Mutating a nanobody against the biofilm growth-associated repressor

The target is the biofilm growth-associated repressor: MDKSSALTAFGALSQSTRLDVIRLLIIAGAEGLSAGDLAGKLDVRQNTLSANLTVLLNAGLVSNRREGRSIRYFADMSQLRALLTFLLEDCCGGNPALCQPALDTLACC

The starting nanobody, numbered sequentially rather than by an antibody scheme: QVQLVETGGGLVQPGGSLRLSCTASGFTLRHYLMNWVRQAPGKGLEWLSSINNNGGYTTYADSVKGRFTISRDNAKNTLYLQMNSLQPDDTAVYFCARDPITYDDGEFDYWGQGTQVTVSS

The two are predicted to dock like this:
Amino acid sequence: MDKSSALTAFGALSQSTRLDVIRLLIIAGAEGLSAGDLAGKLDVRQNTLSANLTVLLNAGLVSNRREGRSIRYFADMSQLRALLTFLLEDCCGGNPALCQPALDTLACC
Amino acid sequence: QVQLVETGGGLVQPGGSLRLSCTASGFTLRHYLMNWVRQAPGKGLEWLSSINNNGGYTTYADSVKGRFTISRDNAKNTLYLQMNSLQPDDTAVYFCARDPITYDDGEFDYWGQGTQVTVSS
């Protein structure tokens, strides 16, 4: 991941509704959530959700999938890991003890 | 100003291949789930394939699984359908269609005009 992509991703996460969407999708895991489920859980209108999902899609932080008549959304875990790896790739200023807990967390997910 | 334009249709003999293209303008393709749909003469619409926003997940109708391959090039704002082992029953108008971001009614929000594929000996 380059710096430009990382800035886009952090910008996409820097908003209350978009952060809530990402956290709900991480919890949902492999099942994901439909657009209707997201709108209901967040108590937002469909067009408000659409605008926020578009920002997350542009940042590569979510993916979608058609299931019958519904559109389901998923957190893109490889993109999220790439973002954290971008922050940590240079060994935390030469102190491996600072890096290792974050690296261990990435490996568990 | 949202537009989808299909190209690559034509006449082909049974067993032949064609590659369809769908060029998007007026929107950023990489945000959207995209589909191929066809309509044979005198028949209804038949959904063929979907590809998710990043290309990581594809699905196919049983009628085309193993013969057709959906793909996308988001940098070129273009969707593709590679059609192999074509048979006369594949004769139809082929459309690309875009899913909306949020609506769960099963309807596509934009369609191309279609491109004719004719499989005839």

All structures and outcomes here are computed predictions, not laboratory measurements.

What happens with leucine in place of the binder's Arg30, phenylalanine in place of His31 and serine in place of Asn53? The original trio hydrogen-bonds to target Asn58 and Asn64.

Result: The modelled interaction gets far weaker, with no reliable binding position. Lost hydrogen bonds may be responsible, though no single mutation can be blamed.

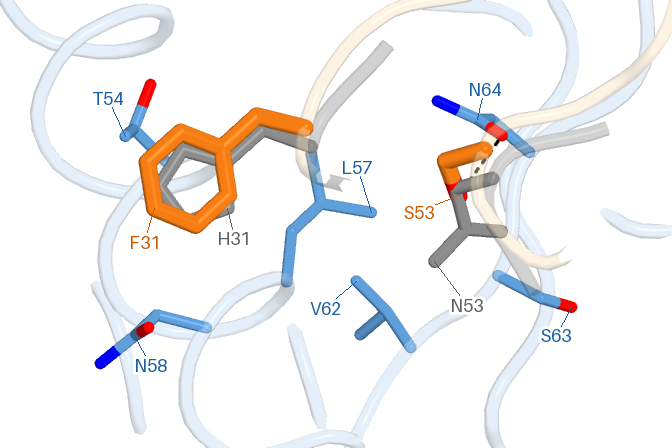
Phenylalanine in place of His31 and serine in place of Asn53 near target Asn58 and Asn64, with old side chains gray, new ones orange and target residues blue. The close-ups each come from a single predicted structure, whose polar contacts are dashed; only those that persist from model to model count as bonds in the text.

What about asparagine in place of Pro100? This proline in the binder's CDR3 loop only grazes target Ile71.

Result: The modelled interface deteriorates sharply, and the nanobody cannot be placed with confidence. Proline restricts the backbone, so it probably holds the loop in shape.

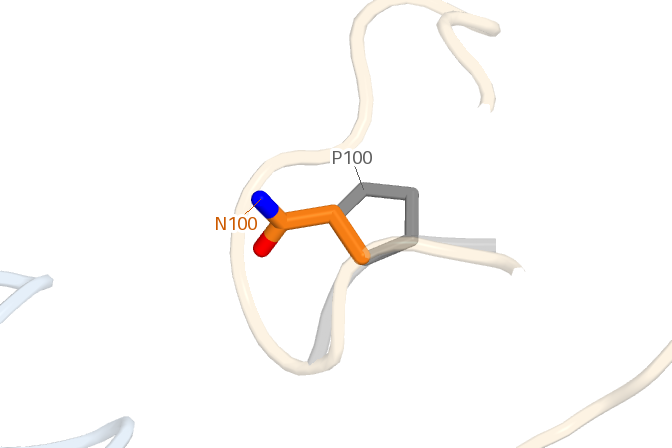
Asparagine in place of Pro100, with no target residue close enough to show.

How does asparagine fare in place of Thr102? This CDR3 threonine rests against target Ala35, Leu49 and Ser50 and hydrogen-bonds to Gln46.

Result: The mutation is predicted to destabilize the complex. Asn102 bonds to the backbone of target Gln46 but loses Leu49, suggesting that a polar amide suits this partly greasy patch poorly.

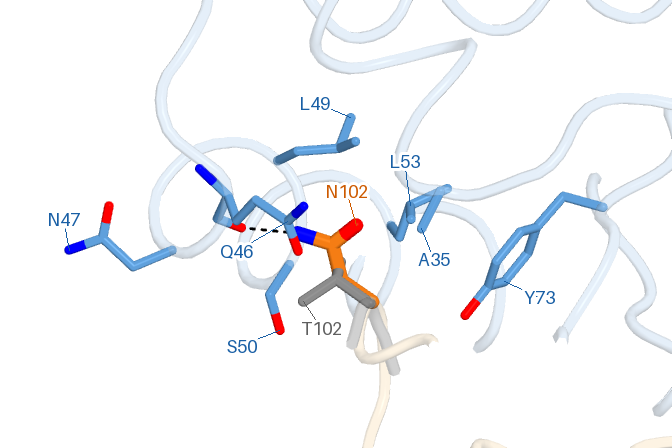
Asparagine in place of Thr102, beside target Ala35, Gln46, Leu49 and Ser50.

Does isoleucine in place of Leu33 matter? The CDR1 leucine lies against target Asn64, Arg65, Arg66 and Ile71.

Result: The modelled interface improves, and this candidate replaces the starting design as the current lead. Isoleucine touches the same residues, so the contacts do not explain the gain.

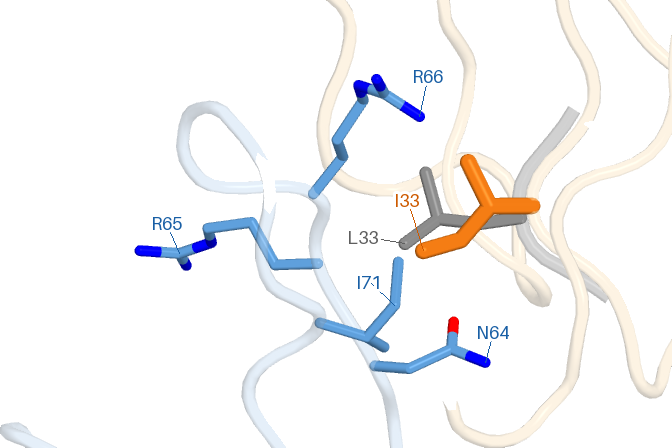
Isoleucine in place of Leu33, beside target Asn64, Arg65, Arg66 and Ile71.

What does tyrosine do in place of Asn53? This CDR2 asparagine touches target Leu57 and Ser63, and both its backbone and its side chain hydrogen-bond to target Asn64.

Result: The modelled interaction gets much weaker. Tyrosine keeps the packing but loses the side-chain bond to the target backbone, and binder His31 loses its own bond to Asn64. A short amide seems to match this strand in a way that a long ring cannot.

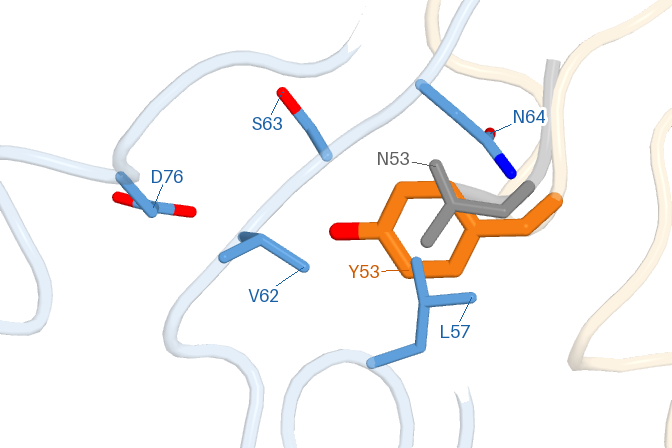
Tyrosine in place of Asn53, near target Leu57, Ser63 and Asn64.

What if leucine goes in place of Arg30, lysine in place of Tyr57 and tryptophan in place of Tyr103? The arginine bonds to target Asn58, while the tyrosines touch target Arg65 and Ser70, respectively.

Result: The combination is predicted to destabilize the complex greatly. Leu30 and Trp103 make only glancing contact, and Lys57 puts a positive charge beside target Arg65. Repulsion is plausible, but its share of the loss is unknown.

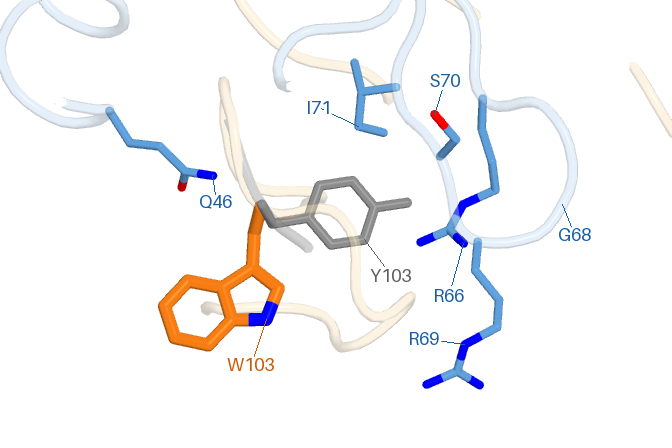
Tryptophan in place of Tyr103, near target Arg69, Ser70 and Ile71.

How about tyrosine in place of His31? The CDR1 histidine lies along target Thr54, Leu57 and Asn58, bonding to Asn58 and, through its backbone, to Asn64.

Result: The modelled interaction is about the same, and the current lead stays. Tyrosine, another polar ring, reproduces these contacts.

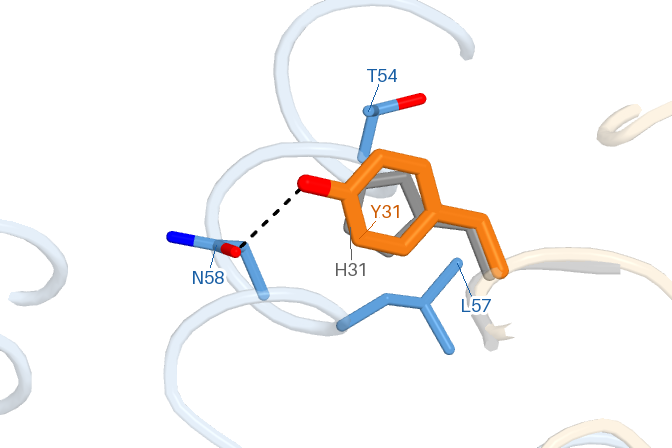
Tyrosine in place of His31, beside target Thr54, Leu57 and Asn58.

What comes of serine in place of Tyr103, a CDR3 residue that leans on target Ser70?

Result: The modelled interaction gets stronger, so Ser103 joins Ile33 in the current lead. Serine only brushes target Arg69, Ser70 and Ile71. No new bond explains the gain, but less bulk may let the loop settle more comfortably.

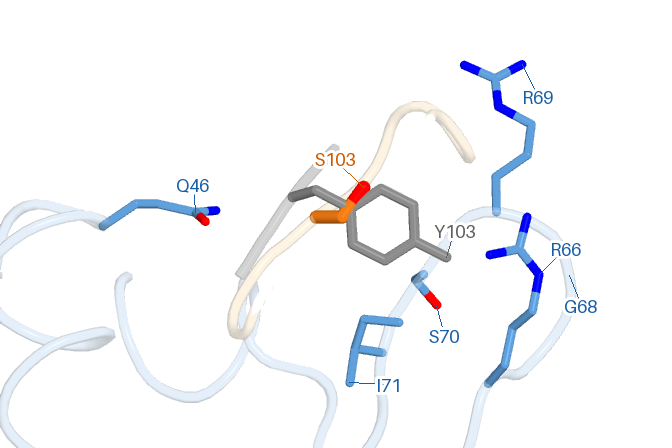
Serine in place of Tyr103, near target Arg69, Ser70 and Ile71.

What follows from leucine in place of Ile33, tyrosine in place of Asn53 and glutamate in place of Tyr57? The outgoing residues together cover the target strand from Ser63 to Arg66.

Result: The modelled interface deteriorates severely, leaving no dependable arrangement. Leu33 and Tyr53 each fare worse in single comparisons and probably contribute, which leaves the glutamate's effect unknown.

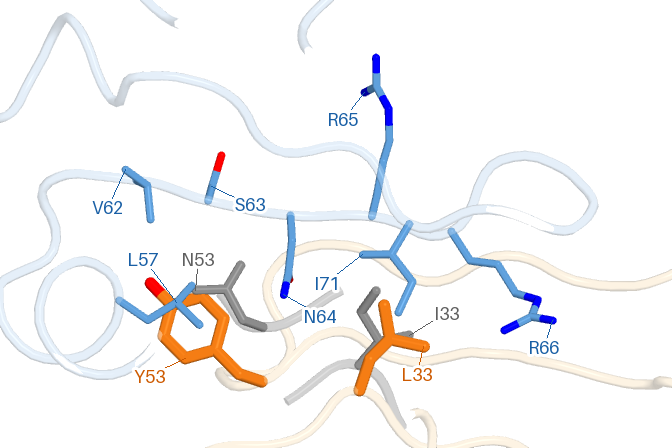
Tyrosine in place of Asn53 and leucine in place of Ile33, along target Ser63 to Arg66.

How does asparagine do in place of His31, which now touches target Leu57 and bonds to Asn58 and Asn64?

Result: The modelled interface is essentially unchanged, and histidine stays. Asn31 keeps the contact with target Leu57 and the bond to Asn64, and reaches the backbone of Asn58. A ring appears unnecessary here.

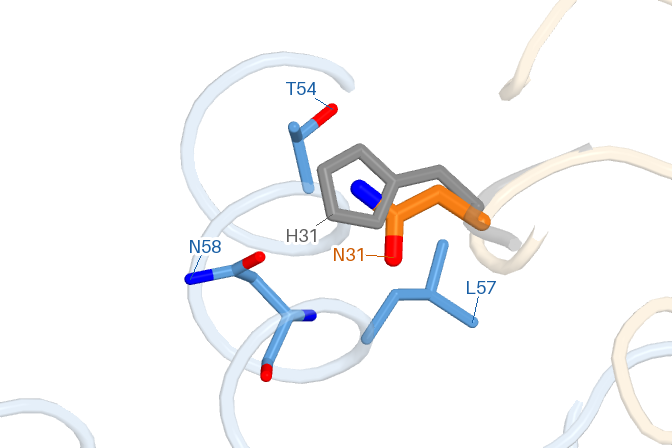
Asparagine in place of His31, beside target Thr54, Leu57 and Asn58.

What about lysine in place of Arg30, valine in place of Ile101 and glycine in place of Ser103? Arg30 bonds to target Asn58, Ile101 sits against target Ser50 and Leu53, and Ser103 makes only light contact.

Result: The modelled interaction gets weaker. Val101 adds contact with target Leu57, but Lys30 touches Asn58 without bonding, and binder Phe108 leaves target Arg66. The mutations' separate effects are unresolved.

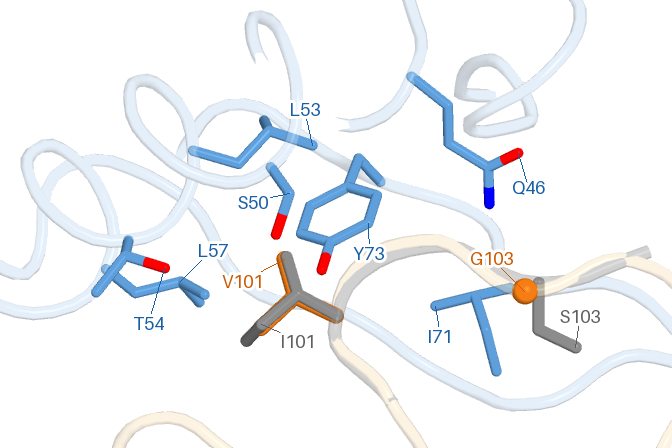
Valine in place of Ile101 and glycine in place of Ser103, near target Ser50, Leu53 and Ile71.

What does aspartate do in place of the binder's own Ser50, a CDR2 residue that just reaches target Arg66?

Result: Predicted stability hardly moves, and the mutation is not kept. Asp50 forms a salt bridge with target Arg66, but binder Gly106 and Phe108 lose their contacts with that arginine, so gain and loss may cancel.

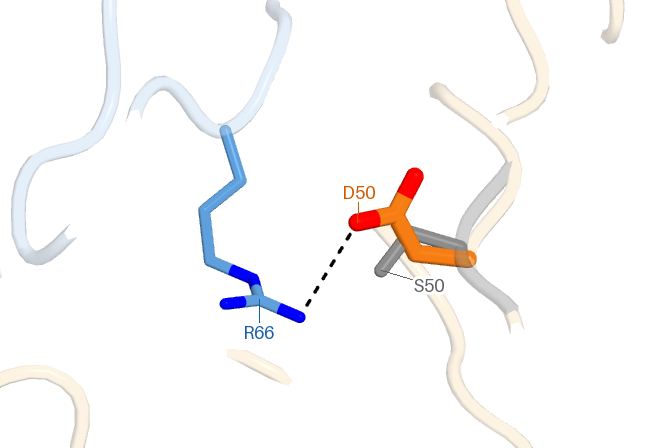
Aspartate in place of binder Ser50, beside target Arg66.

What happens with glycine in place of binder Ser50, leucine in place of Asn52 and asparagine in place of Thr102? The serine skims target Arg66, Asn52 bonds to the backbone of target Asn64, and Thr102 occupies the patch around target Leu49.

Result: These mutations are predicted to destabilize the complex greatly, and no convincing binding position emerges. Asn102 is unfavorable alone, and leucine's inability to form a side-chain hydrogen bond may add to the damage.

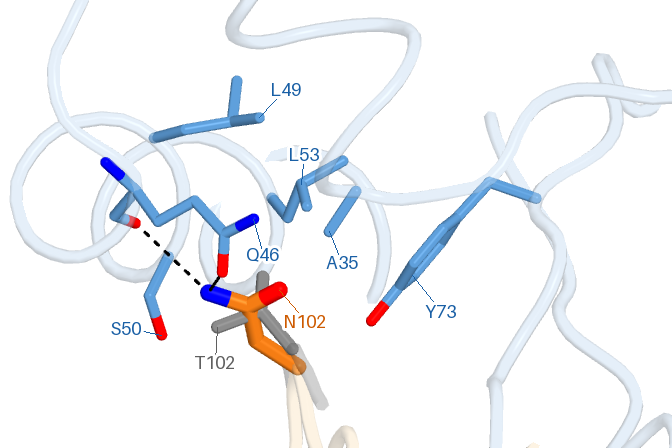
Asparagine in place of Thr102, near target Ala35, Gln46 and Leu49.

How does CDR3 respond to glutamine in place of Asp99, aspartate in place of Gly106 and tyrosine in place of Phe108? The originals all meet target Arg66, through a salt bridge, a backbone hydrogen bond and packing, respectively.

Result: The modelled interaction gets far weaker, and the nanobody's placement becomes uncertain. Disturbing several partners of one arginine at once is a likely cause.

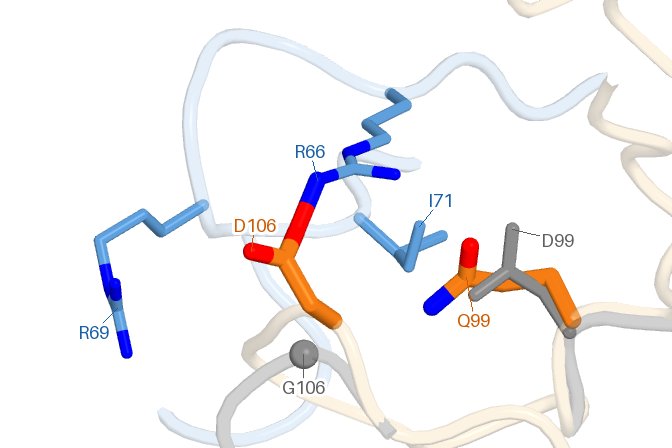
Glutamine in place of Asp99 and aspartate in place of Gly106, near target Arg66, Arg69 and Ile71.

What about phenylalanine in place of Leu29, asparagine in place of His31 and valine in place of Thr102? Leu29 has no lasting target contact, His31 touches target Leu57 and Asn58, and Thr102 bonds to target Gln46.

Result: The modelled interface improves, and all three mutations enter the current lead. Val102 trades the hydrogen bond for packing against target Gln46 and keeps Ala35, Leu49 and Ser50. Asn31 loses target Asn58, while Phe29 makes no consistent contact. Valine has threonine's shape with a methyl for the hydroxyl and may suit this patch better, but an indirect effect of Phe29 is also possible.

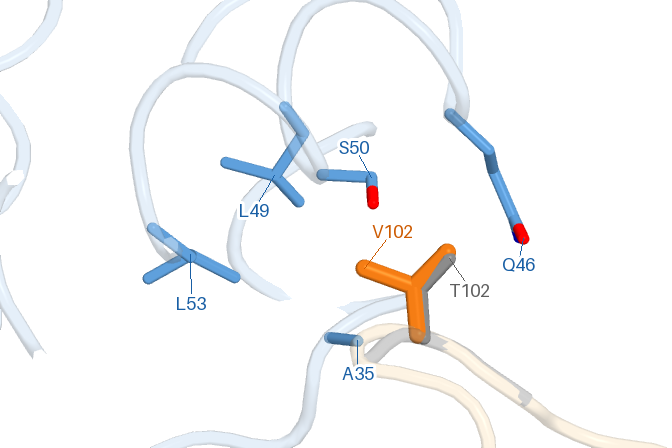
Valine in place of Thr102, beside target Ala35, Gln46, Leu49 and Ser50.

What does threonine do in place of Gly106, whose backbone hydrogen-bonds to target Arg66 and Arg69?

Result: The modelled interface deteriorates. Thr106 touches target Arg69 but loses both bonds, and binder Phe108 comes off Arg66, although binder Asp105 gains a bond there. Glycine probably permits a backbone shape that threonine resists.

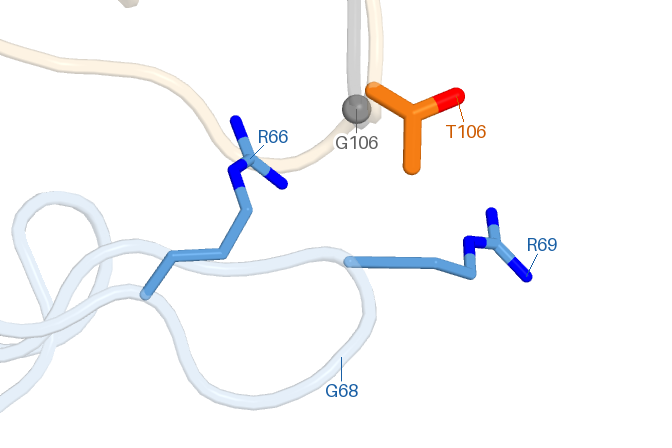
Threonine in place of Gly106, near target Arg66, Gly68 and Arg69.

How about serine in place of Arg30, which now bonds only to the backbone of target Asn58?

Result: The modelled interaction holds roughly level, and arginine stays. Serine makes no persistent target contact, so that bond seems to contribute little.

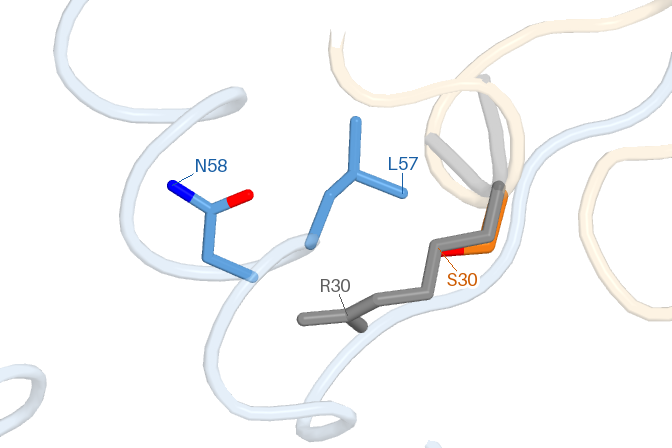
Serine in place of Arg30, near target Leu57 and Asn58.

What happens with glycine in place of Ser103, whose backbone now pairs with that of target Ile71?

Result: Predicted stability is much the same, and the current lead stands. Glycine retains the hydrogen bond, which needs no side chain.

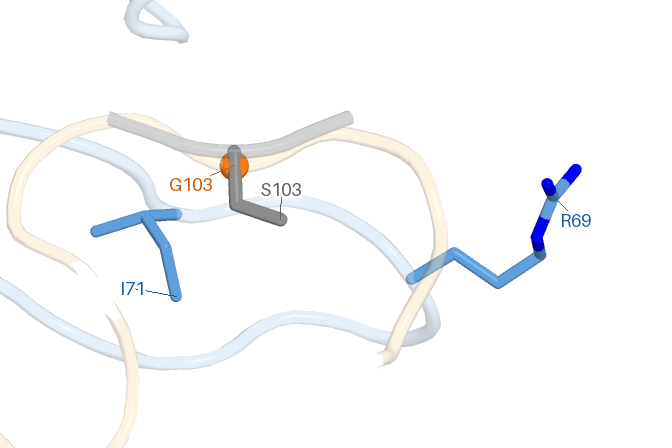
Glycine in place of Ser103, beside target Arg69 and Ile71.

What does histidine do in place of Asn31, which touches target Leu57 and bonds through its backbone to target Asn64?

Result: The modelled interface is about as good as before, so asparagine remains. Histidine regains packing and hydrogen bonds at target Asn58, again suggesting that those contacts add little.

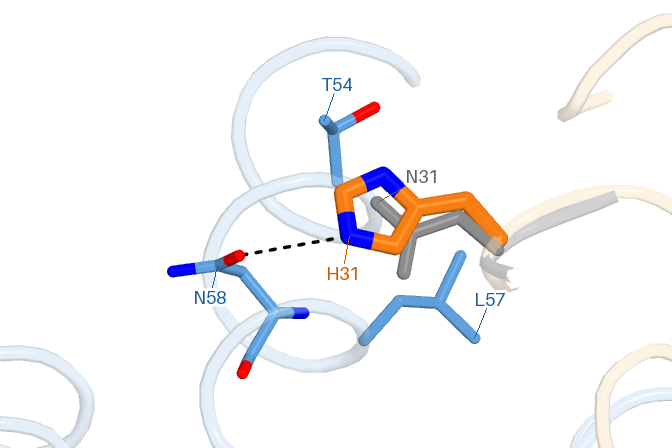
Histidine in place of Asn31, beside target Thr54, Leu57 and Asn58.

The best candidate overall carries Phe29, Asn31, Ile33, Val102 and Ser103. Its interface is confidently predicted, and its modelled interaction is far stronger than the starting design's.

Its sequence is: QVQLVETGGGLVQPGGSLRLSCTASGFTFRNYIMNWVRQAPGKGLEWLSSINNNGGYTTYADSVKGRFTISRDNAKNTLYLQMNSLQPDDTAVYFCARDPIVSDDGEFDYWGQGTQVTVSS

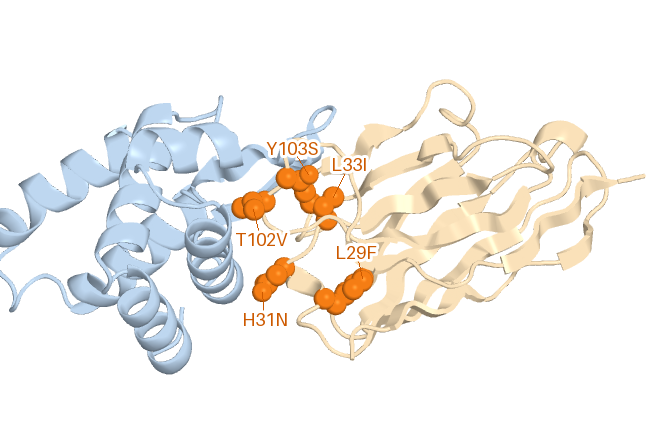
The whole final complex, with the target pale blue, the binder pale orange and side chains that differ from the start as orange spheres.

The predictions favor a binder that grips the target strand from Ser63 to Arg66. The binder's Asn52 and Asn53 offer short amides to the backbone of target Asn64, while Ile33, preferred over leucine, and Tyr57 supply packing. Target Arg66 is held by the binder's acidic Asp99, aromatic Phe108 and the backbone of Gly106.

Against the target's helices, the favored design places branched nonpolar side chains, Ile101 and Val102, in a loop with proline at 100 and a small residue at 103. Binder position 31 accepts histidine, tyrosine or asparagine, and position 30 accepts arginine or serine. The predictions argue against tyrosine at binder position 53, asparagine at 100 or 102 and threonine at 106 and, less certainly, against a positive charge beside target Arg65.